User: The target is Oxidation resistance protein 1 from Arion vulgaris.

Target sequence: MKSLPRNMSVGYNWELVYATHKHGYALQNLYMRTEDADKDSPTLLFIMDTHGSVFGAFLSNTIRPNETFYGSGATFLFTFYPTFKKFSWQGCNQFFMHGTKDFFAVGSGEGHFGLWLDGDLNKGRSHECTTFHNDVLTMEEDFSILQLEVWTFVDSSLL

Starting minibinder: MSLEELREELEEDAKELAYAMVRYEMAKAAIDSGQRGLSNYVELAKADLYTNVAERTFRRHLAELPEEEREEYYEEVDELYEEYKEMLSR

Here is the predicted structure of the unmutated complex.
């Protein structure tokens, strides 16, 4: 019988930073809970809408308010349910992450955000954008958020 | 890194890759069986990211090995996958 890996937690060092069912529905709560994290930590953003669609983003950096776009081309959008798709950076622009107290967005181009979340984390929008050439991430461009979670990676030895 | 050290790394790389692949399949099976809470999709995403890292590491180290030795490590990953799948089922 062959032995198991020495470290069976390798690649799974993600910490839950924010969940709407625990911390309420407010973008400012999310920003507050990520405020002390290393700004260069990768982040996973997961959304389930009220129709049961599951989608989100892998983000090169922590989620924070910033007057200009930030992040890098490691950022991508994805869907999981009903269909799995991954939308990686196409190299056309560098509009990865952007947010204020009133919204947070991922991807931009030609007047549209790839993913947009309001300040109450109640409603969102998704549209094709030039950053990722993504599909609309859910059933319709406008969606209502049922659950949202944010996880940050805390073990740089795996990266 | 010596060739001996590389082989030791590849033995571990193969275990990590096979284990990651089984964890991915377990998460997907849970979702396919109707367990579609957000937490299961979080687990699937984590396992997918880990599988990609483990595969990249394995292939990178394997490429430094003489070509005639490489096939045995692919075979080892396949064997470990089946062993871990059986061990972790139930």
């Amino acid at each position: 019988m062959k032995s198991l890996p020495r470290n069976m937690s390798v690649g799974y060092n993600w910490e839950l930073v924010y969940a709407t069912h625990k911390h309420g529905y407010a973008l400012q709560n999310l920003y507050m809970r990520t405020e002390d994290a290393d700004k260069d930590s990768p982040t996973l953003l997961f959304i389930m809408d009220t129709h049961g669609s599951v989608f989100g983003a892998f983000l090169s950096n922590t989620i924070r308010p910033n007057e200009t776009f930030y992040g890098s081309g490691a950022t991508f959008l994805f869907t999981f349910y009903p269909t799995f798709k991954k939308f990686s950076w196409q190299g056309c622009n560098q509009f990865f992450m952007h947010g204020t107290k009133d919204f947070f967005a991922v991807g931009s181009g030609e007047g549209h955000f790839g993913l947009w979340l309001d300040g109450d984390l109640n409603k969102g929008r998704s549209h094709e954008c030039t950053t990722f050439h993504n599909d609309v991430l859910t059933m319709e461009e406008d969606f209502s958020i049922l659950q949202l979670e944010v996880w940050t990676f805390v073990d740089s030895s795996l990266l | 890194m010596s060739l001996e050290e590389l082989r030791e790394e590849l033995e571990e790389d193969a275990k990590e890759l096979a284990y990651a692949m089984v964890r991915y399949e377990m998460a997907k099976a849970a979702i396919d069986s109707g367990q579609r809470g957000l937490s299961n999709y979080v687990e699937l995403a984590k396992a997918d990211l880990y599988t990609n890292v483990a595969e990249r590491t394995f292939r990178r180290h394997l490429a430094e090995l003489p070509e005639e030795e490489r096939e045995e490590y692919y075979e080892e990953v396949d064997e470990l996958y089946e062993e871990y799948k059986e061990m972790l089922s139930r």

All structures and outcomes here are computed predictions, and none has been measured.

Estimate whether the binder swap K15R improves, impairs or maintains binding.

Model: It likely maintains predicted binding. Binder Lys15 hydrogen-bonds to target Ser3 and rests against Ser3 and Pro5. Arginine loses that bond but also reaches target Leu4, which may be an even trade. The starting design remains the parent.

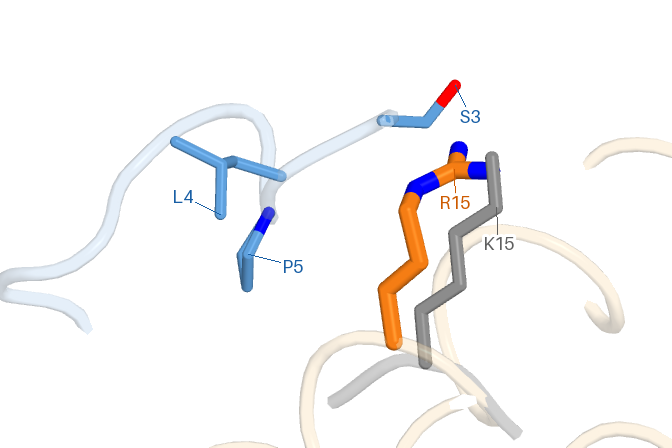
K15R beside target Ser3, Leu4 and Pro5, with the old side chain gray, the new one orange and target residues blue. These views use one predicted model apiece and draw its polar contacts as dashes; some don't hold up in repeat predictions, and the text doesn't count them.

User: Does R23V tend to improve or spoil binding?

Model: It seems to do neither in the prediction. Binder Arg23 lies against target Tyr12, while the shorter valine makes no lasting contact, so that interaction appears dispensable. The swap is not kept.

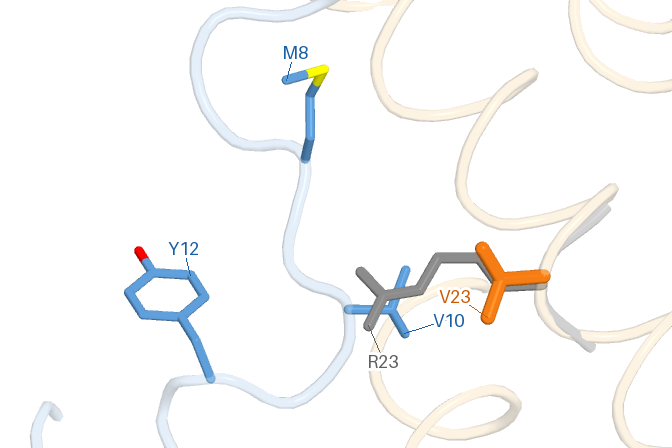
R23V with target Met8, Val10 and Tyr12.

User: Does binding get worse or better with K15M?

Model: Most likely neither, as modelled, so the parent stays. Like arginine, methionine lies along target Ser3, Leu4 and Pro5 without the hydrogen bond. Since it is neutral, binder position 15 seems not to need a positive charge.

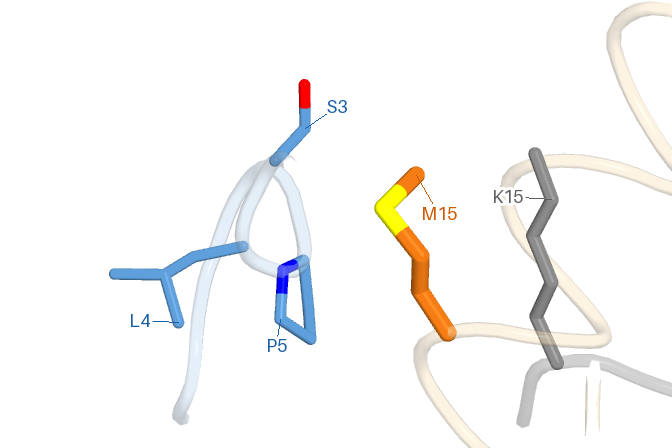
K15M with target Ser3, Leu4 and Pro5.

User: Evaluate L38E against the parent.

Model: It probably underperforms by a wide margin and is dropped. Binder Leu38, in the second helix, sits against the target's strands at Phe46, Met48, Gln147 and Glu149. With glutamate, the binder cannot be placed reliably. A negative charge plausibly suits neither the greasy side chains there nor the like-charged Glu149.

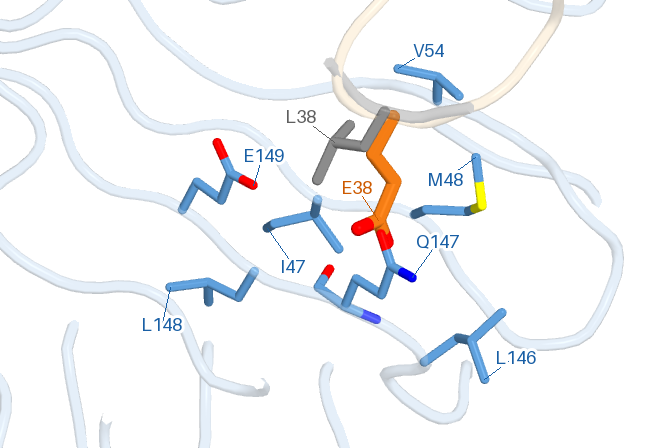
L38E laid onto the parent's pose, with target residues including Met48, Gln147 and Glu149.

User: Does L38V/K46S leave affinity intact?

Model: No, predicted affinity drops sharply, and the parent stands. Binder Leu38 covers the patch around target Phe46, and binder Lys46 leans on target Tyr12 and Trp14. With both shortened, no dependable binding arrangement emerges. Lost packing could be the cause, but the two swaps' effects cannot be separated.

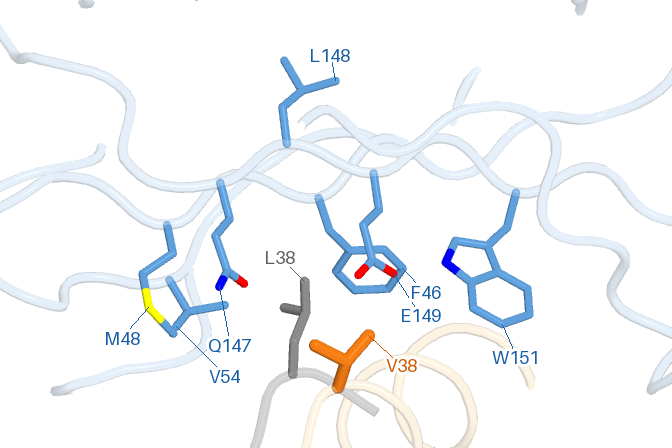
L38V with target residues including Phe46, Met48 and Trp151.

User: Is R36Q likely to hurt the interaction?

Model: Yes, it is predicted to hurt. Arg36, in a binder loop, rests on target Tyr81, whereas glutamine has no steady partner. Arginine's reach and flat, charged tip may suit the aromatic ring better. Binder Leu49 gains a contact with target Phe76, apparently too little to compensate, so Arg36 stays.

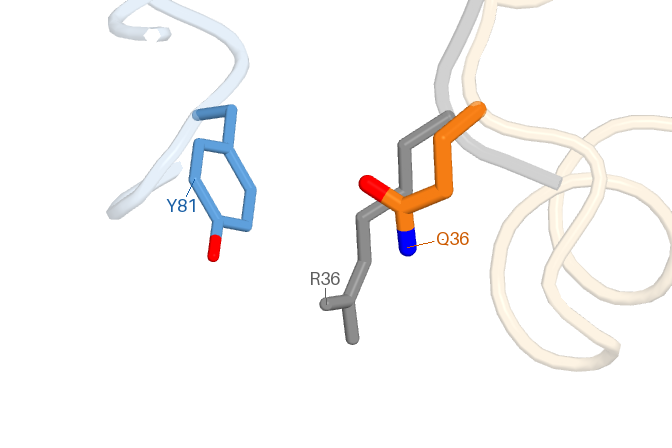
R36Q with target Tyr81.

User: Estimate whether E16S/E79L/E83L improves, impairs or maintains binding.

Model: It likely maintains modelled binding. Binder position 16 grazes target Pro5 either way, and position 79 loses a faint touch on target Lys2. Binder Glu83 lies against that lysine and hydrogen-bonds to its backbone, while Leu83 only brushes target Ser3. These glutamates seem replaceable as a group, but the parent is retained.

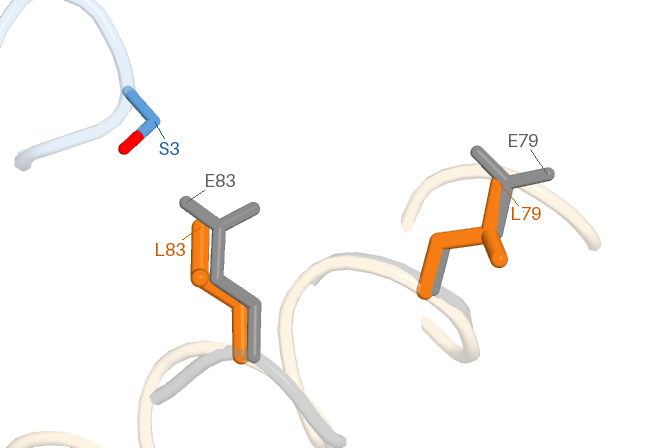
E83L and E79L near target Ser3, with the parent laid onto the new pose.

User: Does Y41Q tend to improve or spoil binding?

Model: It tends to spoil predicted binding and is set aside. Binder Tyr41 meets target Val54, Phe80 and Tyr81, and glutamine loses Phe80. Nearby, binder Leu38 trades target Phe46 for Val54 and Leu148, and binder Leu49 loses target Leu44 and Phe58. An aromatic ring may help seat the helix on this hydrophobic surface.

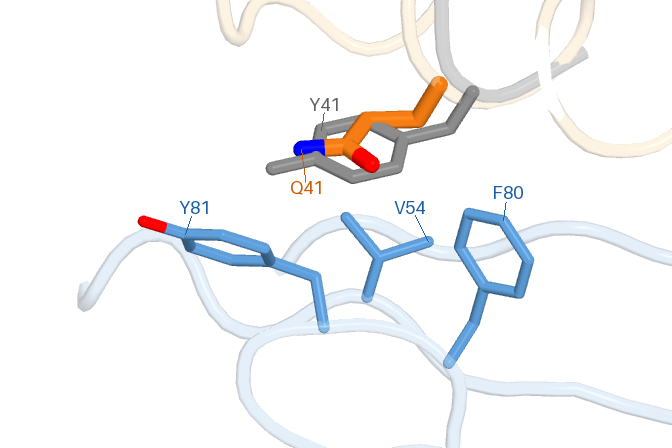
Y41Q with target Val54, Phe80 and Tyr81.

User: Is binding worse or better with K15E?

Model: Most likely neither, by the prediction. Glutamate gives up lysine's contact with target Ser3 and only skims Pro5. Binder Glu12 and Tyr84 also lose their hydrogen bonds to the backbone of target Arg6 and Ser3, respectively. Tolerance of even a charge reversal suggests these polar contacts contribute little. The parent is unchanged.

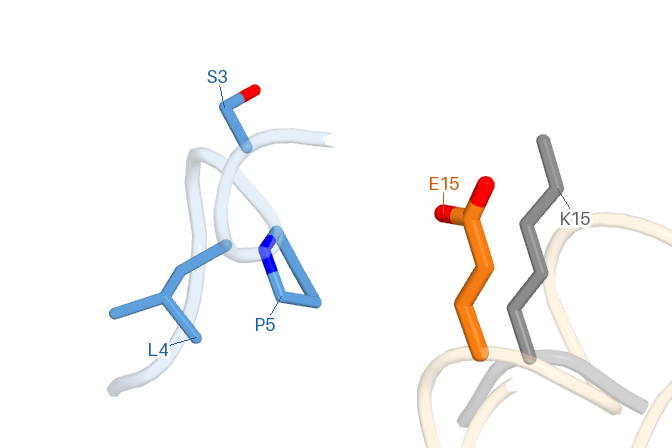
K15E with target Ser3, Leu4 and Pro5.

User: Evaluate how L38R/V42F compares with the parent.

Model: It probably falls far below the parent and is discarded. Binder Leu38 and Val42 both touch target Phe46, with the valine also meeting target Trp151. The new design has no trustworthy placement. Burying a charge, crowding in a large ring, or both could be responsible.

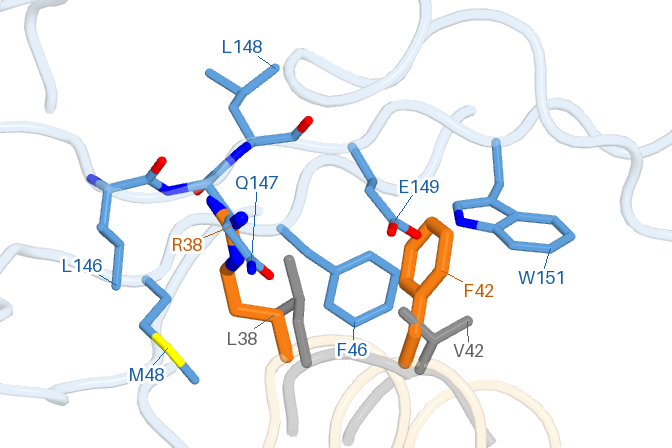
L38R/V42F laid onto the parent's pose, with target residues including Phe46, Met48 and Trp151.

User: Does G37P/L49N leave affinity intact?

Model: Predicted affinity actually increases, and this design becomes the parent. Binder Gly37 grazes target Met48, and proline lightly touches Gln147 too. Binder Leu49 lies against target Trp14, Leu44 and Phe58, whereas asparagine only brushes Trp14.

Binder Leu38 gains contact with target Val54, and its backbone now hydrogen-bonds to target Gln147. Binder Arg36 switches from resting on target Tyr81 to hydrogen-bonding with it, while binder Lys15 and Tyr50 lose their packing against target Ser3 and Val10, respectively. Proline may stiffen the loop and settle Leu38, though neither swap is tested alone.

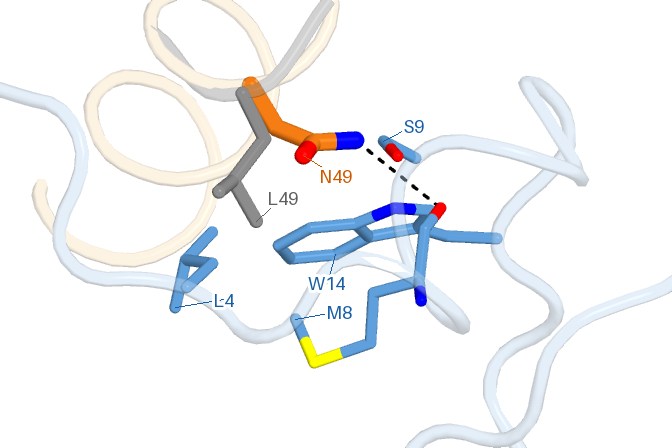
L49N near target Leu4, Met8, Ser9 and Trp14, with the earlier binder laid onto the new pose.

User: Is L38S likely to hurt the interaction?

Model: Yes, it is expected to hurt badly, so leucine stays. Binder Leu38 now nestles among target Phe46, Ile47, Met48, Val54, Gln147, Leu148 and Glu149. Serine leaves the binder's position uncertain, presumably because it is too small and polar to fill that space.

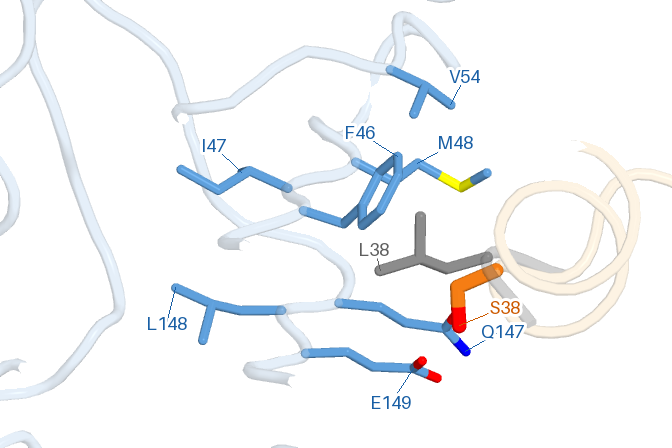
L38S laid onto the parent's pose, with target residues including Phe46, Met48 and Val54.

User: Estimate whether Y41F improves, impairs or maintains binding.

Model: It likely improves predicted binding, making this the new parent. Both rings contact target Met48, Val54, Phe80 and Tyr81, and binder Arg36 loses its hydrogen bond to Tyr81, so the contacts do not explain the gain. Taken with Y41Q, it suggests the site prefers a ring with no polar group.

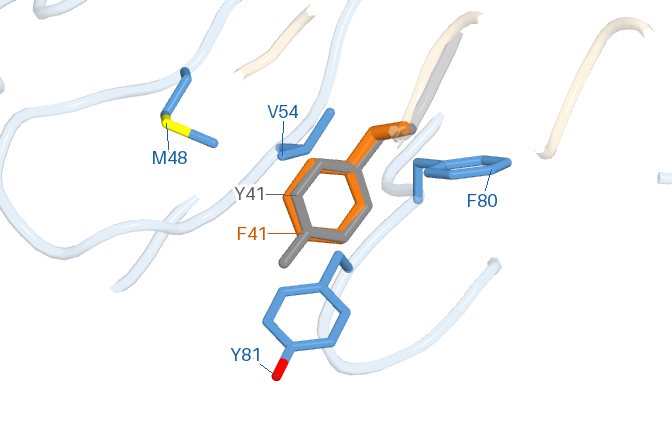
Y41F with target Met48, Val54, Phe80 and Tyr81.

User: Does L17W/A47F/T57R tend to improve or spoil binding?

Model: It tends to improve modelled binding, and all three swaps carry forward. None of the old residues steadily touches the target, nor does binder Trp17. Binder Phe47 just reaches target Met8, and binder Arg57 skims target Ser9 and Val10. Binder Arg36 and Asn49 now settle against target Tyr81 and Trp14, respectively. The benefit may be indirect, and no single swap can be credited.

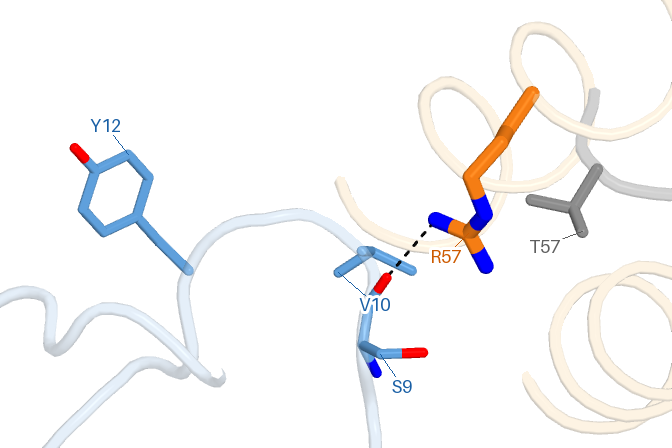
T57R with target Ser9, Val10 and Tyr12.

User: Does binding get worse or better with L38R?

Model: Far worse, the prediction indicates, and the parent stands. Leucine fills the patch around target Phe46, Met48 and Val54, while arginine yields no convincing complex. Its long, charged side chain probably fits poorly, even with target Glu149 nearby. The damage thus occurs without V42F as well.

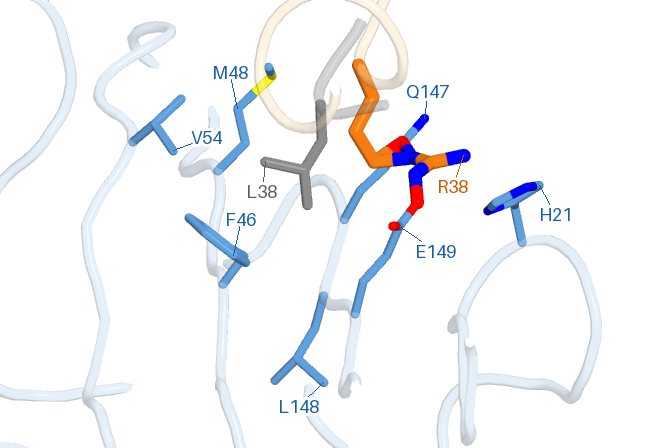
L38R with target residues including Phe46, Met48 and Glu149.

User: Which design is best overall, and what does this target want from a binder?

Model: The best carries L17W/G37P/Y41F/A47F/L49N/T57R. It is predicted to bind far better than the start, with a confidently modelled interface.

Final sequence: MSLEELREELEEDAKEWAYAMVRYEMAKAAIDSGQRPLSNFVELAKFDNYTNVAERRFRRHLAELPEEEREEYYEEVDELYEEYKEMLSR

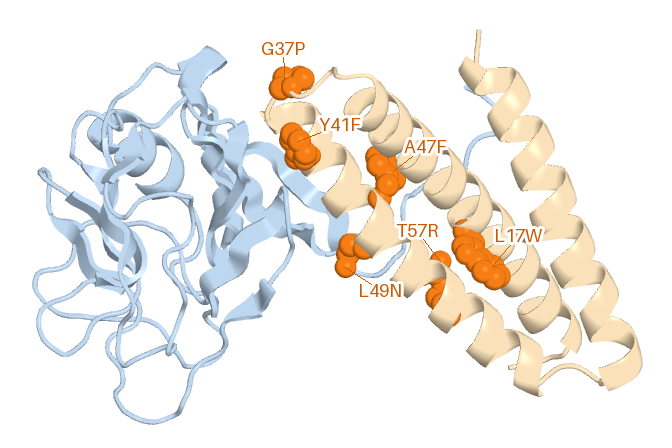
The final complex, with the target pale blue, the binder pale orange and side chains that differ from the start as orange spheres.

The predictions favor a hydrophobic face on the binder's second helix, set against the target's strands. They call for leucine at binder position 38, against target Phe46, Met48 and Val54, and a ring at 41, preferably phenylalanine, beside target Phe80 and Tyr81. Binder Val42, Leu44 and Ala45 extend this face, and Lys46, Asn49 and Tyr50 meet target Trp14, though none is varied alone. In the binder's loop, arginine is favored over glutamine at 36. G37P/L49N and L17W/A47F/T57R are supported only as sets.

Binder position 15 tolerates varied chemistry, and 16, 23, 79 and 83 accept the swaps tried. The changes to avoid, by these predictions, are glutamine at 36 or 41 and, above all, a charged or small polar side chain at 38.